# Shaping a minibinder against elongation factor Ts

The binder covers a set of β-strands, with their neighboring loops and helices, on elongation factor Ts from Bacteroidales. This surface offers backbone groups for hydrogen bonding and nonpolar side chains for packing. The binder is a 65-residue miniprotein that meets it with two helices, two short strands and their adjoining loops.

Target sequence: MAIALADIKKLRDMTSAGMMDCKKALEEAEGDFKRAVEILREKGKSTLAKRGDNETTQGAVLSRVNGGKAILVCLGCETDFVAATPDFKTLAASIADTAIAEFPADLEALKAAKAADGYSLDENITNQAGKTGEKHVLAY

Starting binder sequence: SEEKIKEIKKKIRELFKEFGASEEHPEEYEYSSKKERDKLIKKLKKILLEWVEDNEDAEALKYVN

Structure prediction before any mutation:
């Protein structure tokens, strides 16, 4: 049950997860790419939970107004390097856009809301945290 | 009304600009510290609360504690 480097790279290209995480996911999935992707999503959530004690001193505050509705969201991360990336900015904008479009009743409903890509905001935040190795907190 | 919506958008944009938001993204601000974040959010919450109090048809949600 040897996991080839080419398979690890393919999974990384598909998921943007780290090389070691991809290797571990394929090993756990016994070579099944579909299952490995699912494991990486769970690991992304585990990475977020594991880093829950890390301070999120960086991030962005966003607001949107549409008609008679307004929202305020805050997406936090640990470093200015991640906060400055296009991926972080895109995720933050997607959260704000989803919030004003669907106007969920509370934070948990916002996290469960689906972005334009069909994934929930919670899934997208977890994937970004797994990709960067940094805690991401949807708050404020 | 549309006029009141334009007013609240202007107030929000002026607040973000005060903190250093770019003209390309006038309702988004990348903060560099918790103190900066908290100050912006506090002022923004006040603006939104006043708007909702003054406008029966207005709703604002903050996804925060």
């Amino acid at each position: 049950m040897a996991i080839a480097l080419a398979d690890i790279k393919k999974l990384r290209d598909m998921t943007s997860a780290g090389m070691m995480d991809c290797k571990k996911a394929l090993e756990e999935a016994e070579g099944d790419f579909k299952r490995a992707v699912e494991i990486l999503r769970e690991k992304g959530k585990s990475t977020l939970a594991k880093r829950g004690d890390n301070e999120t001193t960086q991030g962005a505050v966003l607001s949107r107004v549409n008609g008679g509705k307004a929202i305020l969201v805050c997406l936090g991360c640990e470093t200015d390097f991640v906060a400055a990336t296009p991926d972080f900015k895109t995720l933050a904008a997607s959260i704000a856009d989803t919030a004003i479009a669907e106007f969920p009743a509370d934070l948990e409903a916002l996290k469960a809301a689906k972005a334009a890509d069909g994934y929930s905001l919670d899934e997208n935040i977890t994937n970004q945290a797994g990709k960067t190795g940094e805690k991401h907190v949807l708050a404020y | 009304s549309e006029e009141k919506i334009k007013e609240i958008k202007k107030k929000i944009r002026e607040l973000f600009k005060e903190f250093g938001a770019s003209e390309e993204h006038p309702e988004e601000y990348e903060y560099s510290s918790k103190k900066e974040r908290d100050k912006l959010i506090k002022k923004l919450k006040k603006i939104l609360l006043e708007w909702v109090e003054d406008n029966e048809d207005a709703e604002a949600l903050k996804y925060v504690n």

All structures here are computed rather than measured, and each effect on binding reflects how a predictive model judges the interface. Every trial makes one swap in the current lead, the best binder so far, beginning with the starting design.

## 1. W51E

The swap W51E, in the binder's second helix, comes out behind in the prediction. Tryptophan lies against target G68, K69 and A70, whereas glutamate finds no lasting partner. Binder E59 and L61 also lose their backbone hydrogen bonds to target A70, suggesting that the large ring helps seat the neighboring strand. The current lead keeps W51.

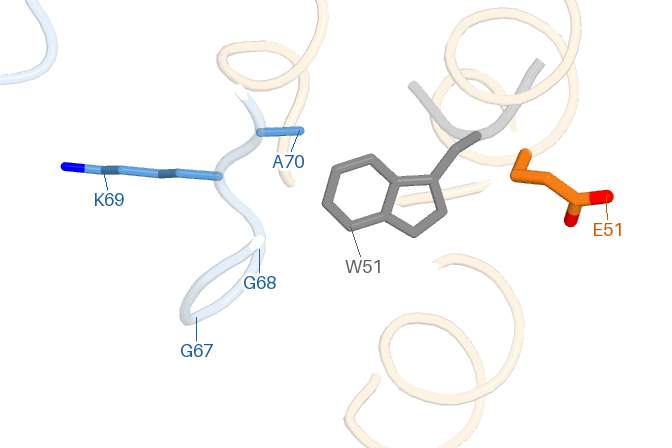
W51E is shown with the old side chain in gray, the new one in orange, and target G67, G68, K69 and A70 in blue. Only one of the repeated predictions is pictured each time, with dashes for its possible hydrogen bonds; the text follows the consensus of the predictions, so the two can differ.

## 2. R37Y

R37Y, earlier in the same helix, is predicted to weaken binding. Arginine touches target C74 and Y140; tyrosine keeps C74 but trades Y140 for V61. A long, flexible side chain may suit the target's Y140 ring better than a rigid one does, and the swap is dropped.

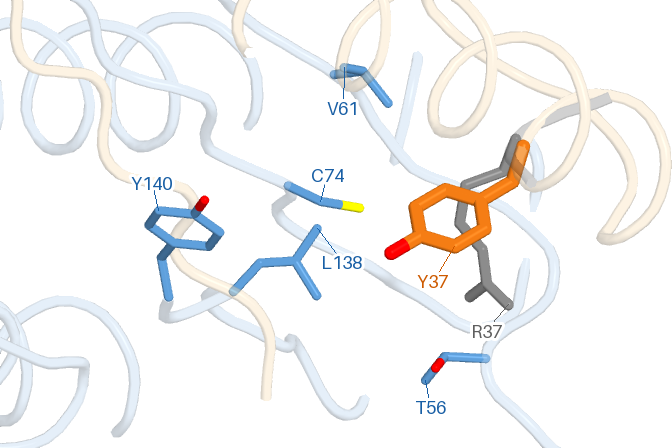
R37Y appears with target V61, C74 and Y140.

## 3. A60G

In the binder's second strand, A60G leaves the ranking about the same. Alanine only grazes target A70 and F103. Glycine makes backbone hydrogen bonds with target G68 and A70, but binder E59 loses its own to A70. The bonding seems mostly rearranged, and alanine stays.

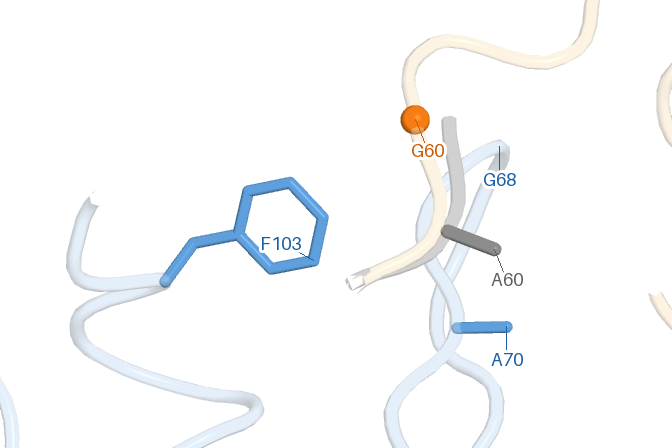
A60G is drawn beside target G68, A70 and F103.

## 4. L44K

The design with L44K in the second helix ranks lower. Lysine preserves leucine's contact with target L72 and adds a hydrogen bond to target S63, while binder I41 loses touch with target V61. Placing a charge against this nonpolar patch probably costs more than the new bond repays, so leucine remains.

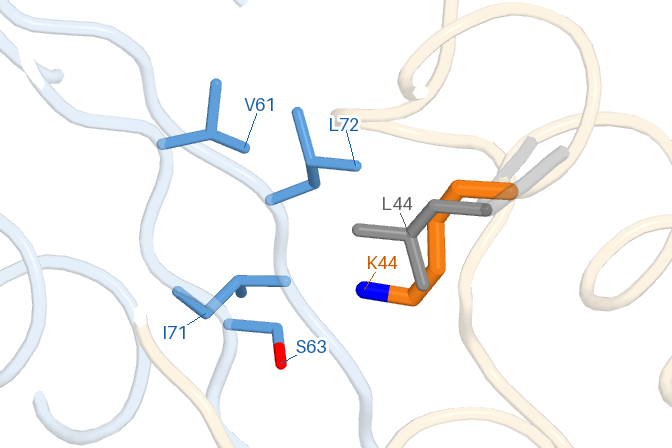
L44K is seen near target V61, S63 and L72.

## 5. A60I

A60I makes no appreciable difference to the prediction. Like alanine, isoleucine merely brushes target A70 and F103. Its extra bulk apparently finds little to fill, and the current lead is unchanged.

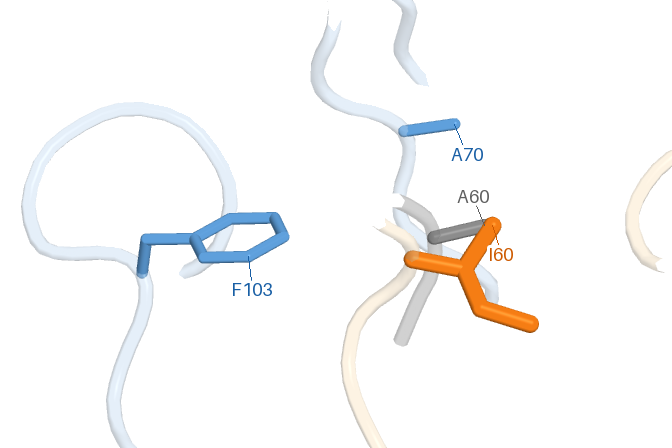
A60I is pictured with target A70 and F103.

## 6. Y31M

Y31M, in the loop after the binder's first strand, comes out about level with the current lead. Tyrosine spreads across target T57 through V61 and reaches C74. Methionine covers less and gives up a hydrogen bond to the backbone of target Q58, but it still touches Q58, G59 and C74 and keeps the backbone bond with G59. That nonpolar coverage seems sufficient, though the swap is not adopted.

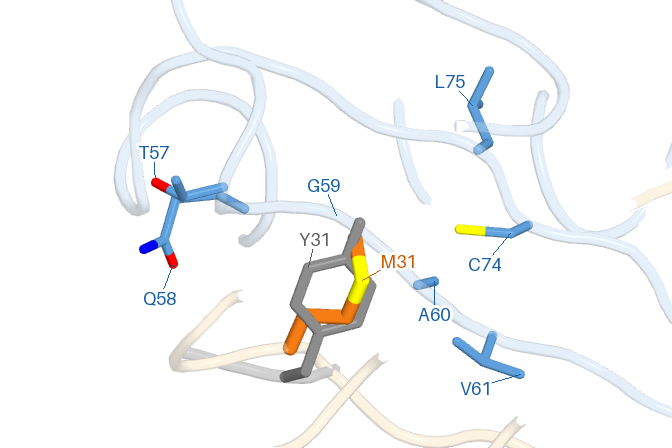
Y31M is shown against target T57 through V61 and C74.

## 7. Y63F

Near the binder's C-terminus, Y63F leaves predicted binding essentially unchanged. Tyrosine sits among target I71, V73, A99, P104, D106, L107 and L110, and hydrogen bonds to the P104 backbone. Phenylalanine loses that bond and some packing, yet still meets V73, D106, L107 and L110. The hydroxyl thus looks dispensable in this largely hydrophobic pocket. The current lead retains tyrosine.

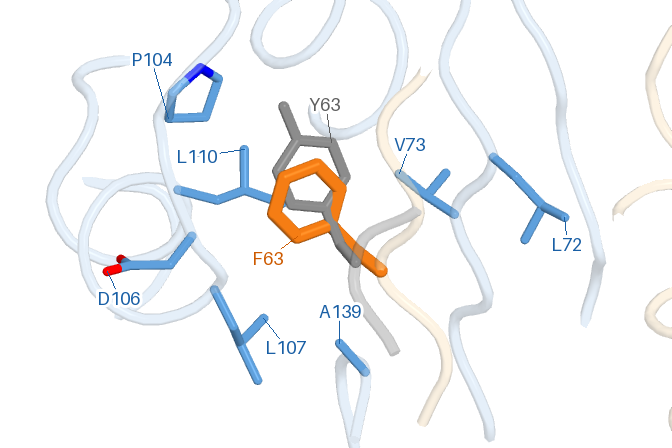
Y63F appears among target V73, P104, D106, L107 and L110.

## 8. E30Q

E30Q, in the binder's first strand, comes out far ahead in the prediction. Glutamate touches target A83 and hydrogen bonds to the backbone of A84, while glutamine rests against both alanines. Elsewhere, binder V64 gains contacts with target L72, V73 and C74, and binder I41 loses L72.

Glutamine is about the size of glutamate but uncharged. It is plausibly easier to bury against the alanines and avoids repulsion from nearby target D80. This design becomes the current lead.

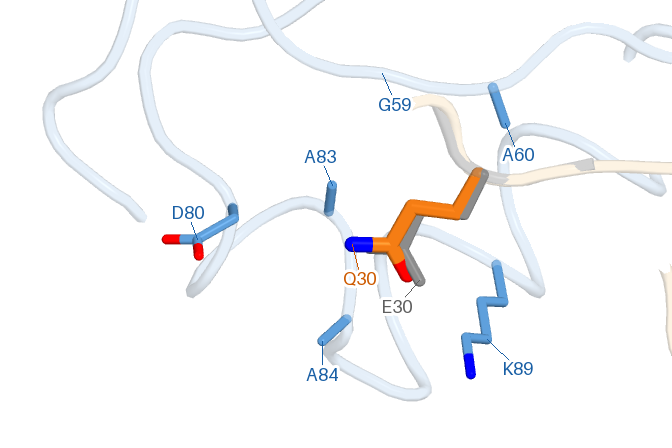
E30Q is drawn with target D80, A83, A84 and K89.

## 9. Y31Q

Y31Q is predicted to destabilize the complex greatly. Glutamine keeps the backbone bond with target G59 but loses the bond to Q58 and all of tyrosine's packing on Q58 through V61 and C74. The salt bridge from binder K34 to target E55 also goes, although it did so with methionine at no evident cost. The lost nonpolar packing is the likelier cause, and tyrosine stays.

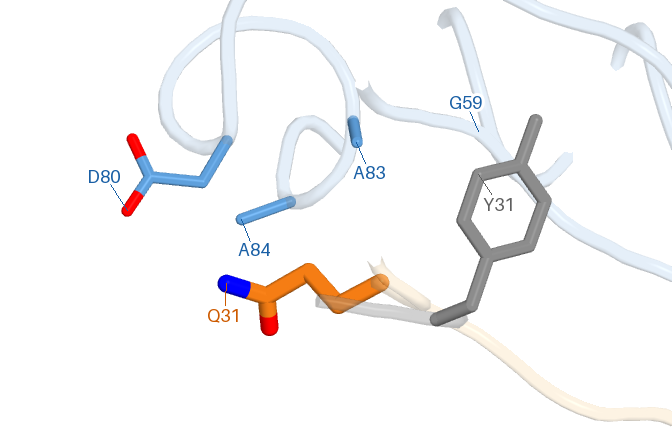
Y31Q is shown near target G59, D80, A83 and A84, with the old binder superimposed on the new pose.

## 10. L61I

With L61I in its second strand, the binder is more likely to bind, by the model. Both residues make backbone hydrogen bonds with target A70 and L72 and touch target F103 and A105. Binder A60 settles against target A70, while other contacts lapse, including the salt bridge from binder E28 to target R64.

These contacts do not readily explain the gain. Isoleucine branches at its β-carbon and generally favors strands, so it may steady this one. The current lead now carries E30Q and L61I.

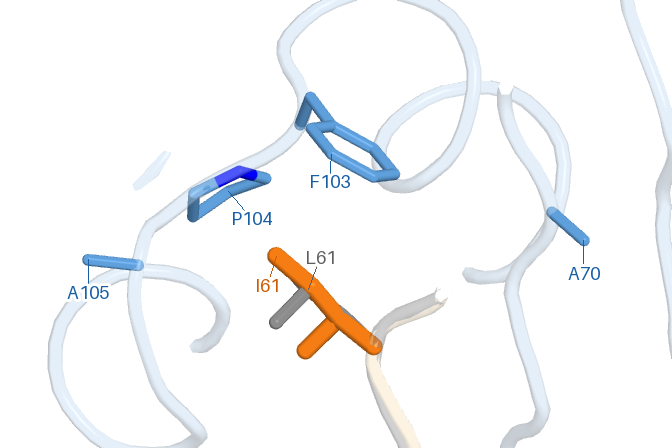
L61I is seen beside target A70, F103, P104 and A105.

## 11. Y31R

Y31R ranks far lower than the current lead. Arginine holds the backbone bond with target G59 but leaves tyrosine's site for target A83 and A84, which binder Q30 no longer touches. The charged side chain appears both to vacate a useful patch and to displace its neighbor. The swap is discarded.

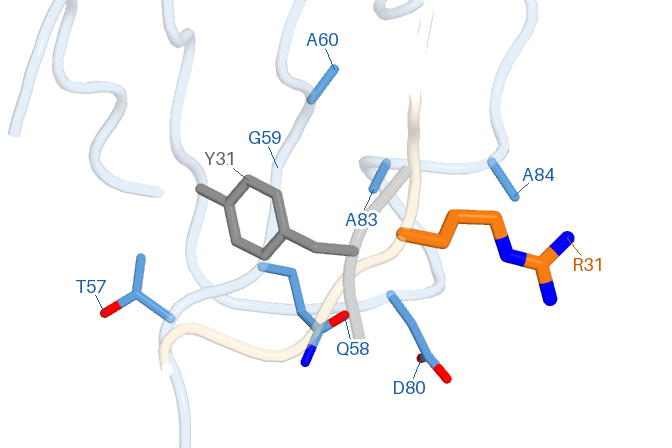
Y31R appears with target Q58, G59, A83 and A84.

## 12. Y63I

The prediction puts Y63I far behind. Isoleucine contacts target L72, V73, C74 and A139, losing tyrosine's reach to A99, P104, D106, L107 and L110, along with the backbone bond to L72. Since phenylalanine was tolerated, the pocket seems to need the length and flat shape of a ring as well as hydrophobicity. Y63 is kept.

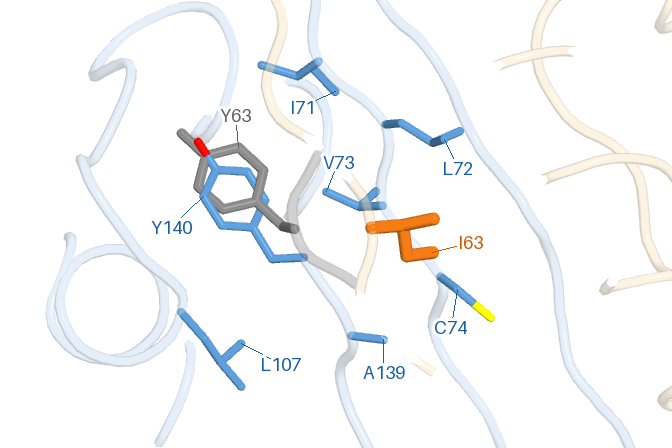
Y63I is pictured among target L72, V73, C74, L107 and A139.

## 13. A60S

A60S ranks about even with the current lead. Serine touches target A70 just as alanine now does, and no other contacts shift. Together with glycine and isoleucine, it suggests that this side chain matters little. Alanine remains.

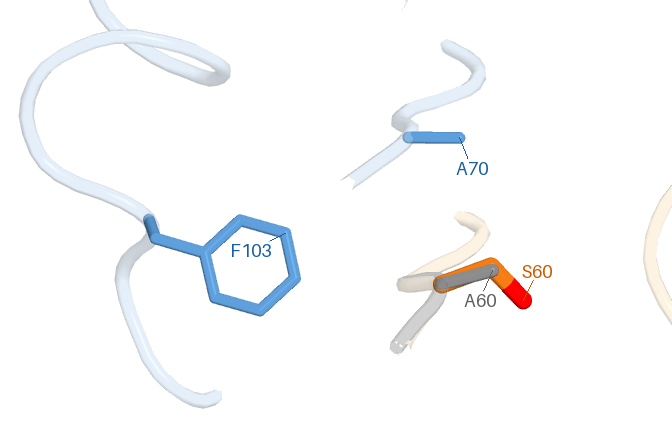
A60S is drawn next to target A70 and F103.

## 14. Q30M

Q30M is predicted to weaken binding. Methionine exchanges glutamine's contacts with target A83 and A84 for target A60 and F88. Being uncharged is evidently not the whole requirement here, and glutamine's polar amide may fit better beside the target helix. The current lead keeps Q30.

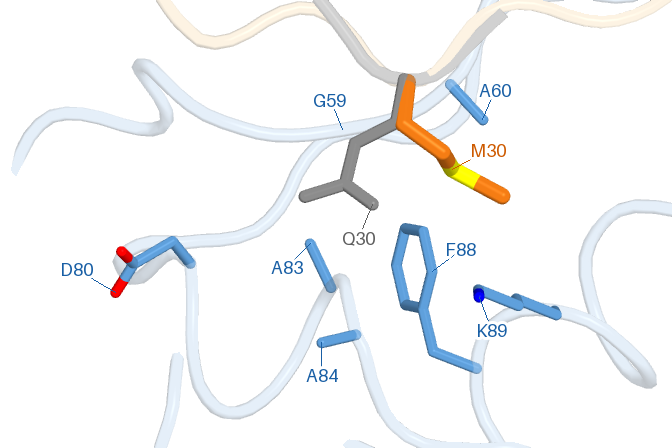
Q30M is shown with target A60, A83, A84 and F88.

## 15. K9R

In the binder's first helix, K9R has little effect on the prediction. Lysine leans on target V65, whereas arginine hydrogen bonds to its backbone. The charge is conserved and the interactions seem of similar worth, so lysine stays.

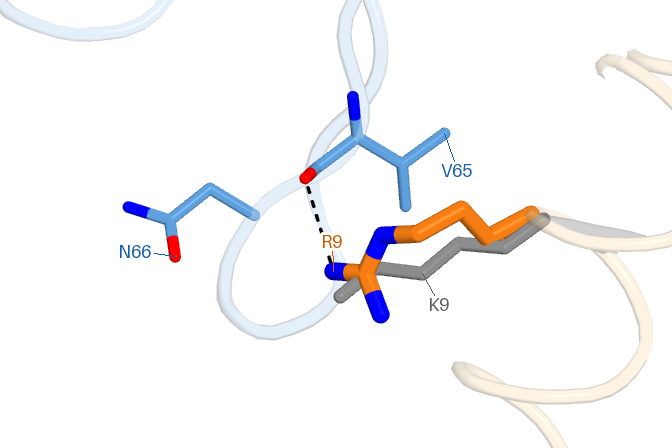
K9R appears beside target V65 and N66.

## 16. E59Y

E59Y, in the second strand, makes the design less likely to bind, by the model. Tyrosine reproduces glutamate's backbone bonds with target G68 and A70 and its contact with F103. Farther away, binder I41 loses target Y140 while other contacts form, so the contacts give no clear explanation. Glutamate is retained.

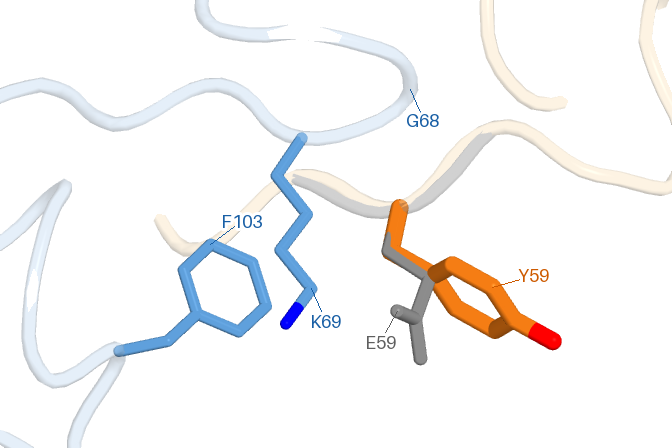
E59Y is seen with target G68, K69 and F103.

## 17. I12Y

I12Y, in the first helix, is predicted to destabilize the complex. Isoleucine scarcely reaches target S63 and V65; tyrosine presses against both and hydrogen bonds to the V65 backbone. These added contacts do not account for the decline, though the larger ring might disturb the binder's own packing. The swap is set aside.

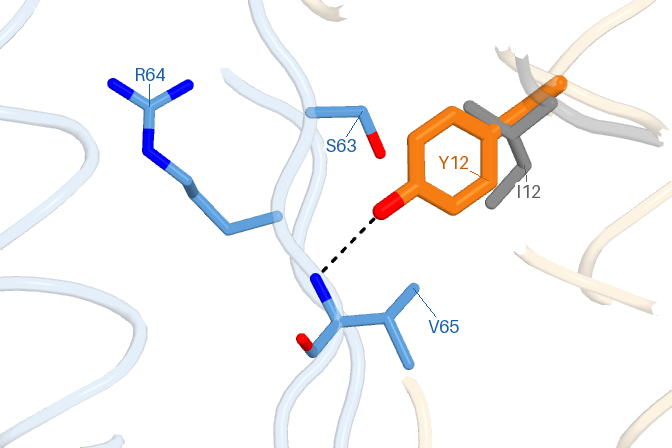
I12Y is drawn against target S63, R64 and V65.

## What the target wants from a binder

The best design overall carries E30Q and L61I. It ranks far higher than the starting design, and its interface is predicted with confidence.

Final binder sequence: SEEKIKEIKKKIRELFKEFGASEEHPEEYQYSSKKERDKLIKKLKKILLEWVEDNEDAEAIKYVN

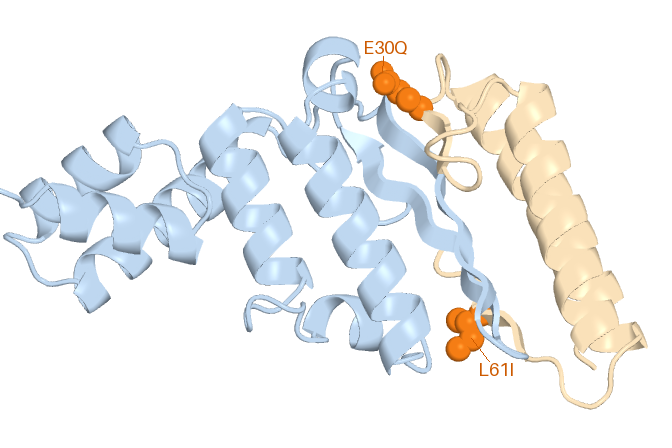
The final complex shows the target in pale blue and the binder in pale orange, with the side chains changed by E30Q and L61I as orange spheres.

The predictions favor a binder that pairs its backbone with two stretches of the target, G59 to S63 and G68 to L72, and anchors each pairing with a large side chain. Binder position 31 does best with tyrosine or methionine reaching target C74, and poorly with glutamine or arginine. Binder position 63 favors an aromatic ring near target L107 and L110, for which isoleucine is no substitute.

Beside these anchors, the predictions prefer glutamine at binder position 30, against target A83 and A84, and isoleucine at position 61, against target F103 and A105. The binder's second helix supports them with R37 on target Y140, nonpolar L44 on target L72, and bulky W51 over target G68 to A70. Binder position 60 tolerates varied side chains, and position 9 accepts lysine or arginine.

The swaps to avoid, by the model, also include lysine at binder position 44, glutamate at 51, methionine in place of Q30, and tyrosine at 12, 37 or 59. An added contact or hydrogen bond does not by itself improve predicted binding, so a side chain is best judged by how its shape and polarity suit its surroundings.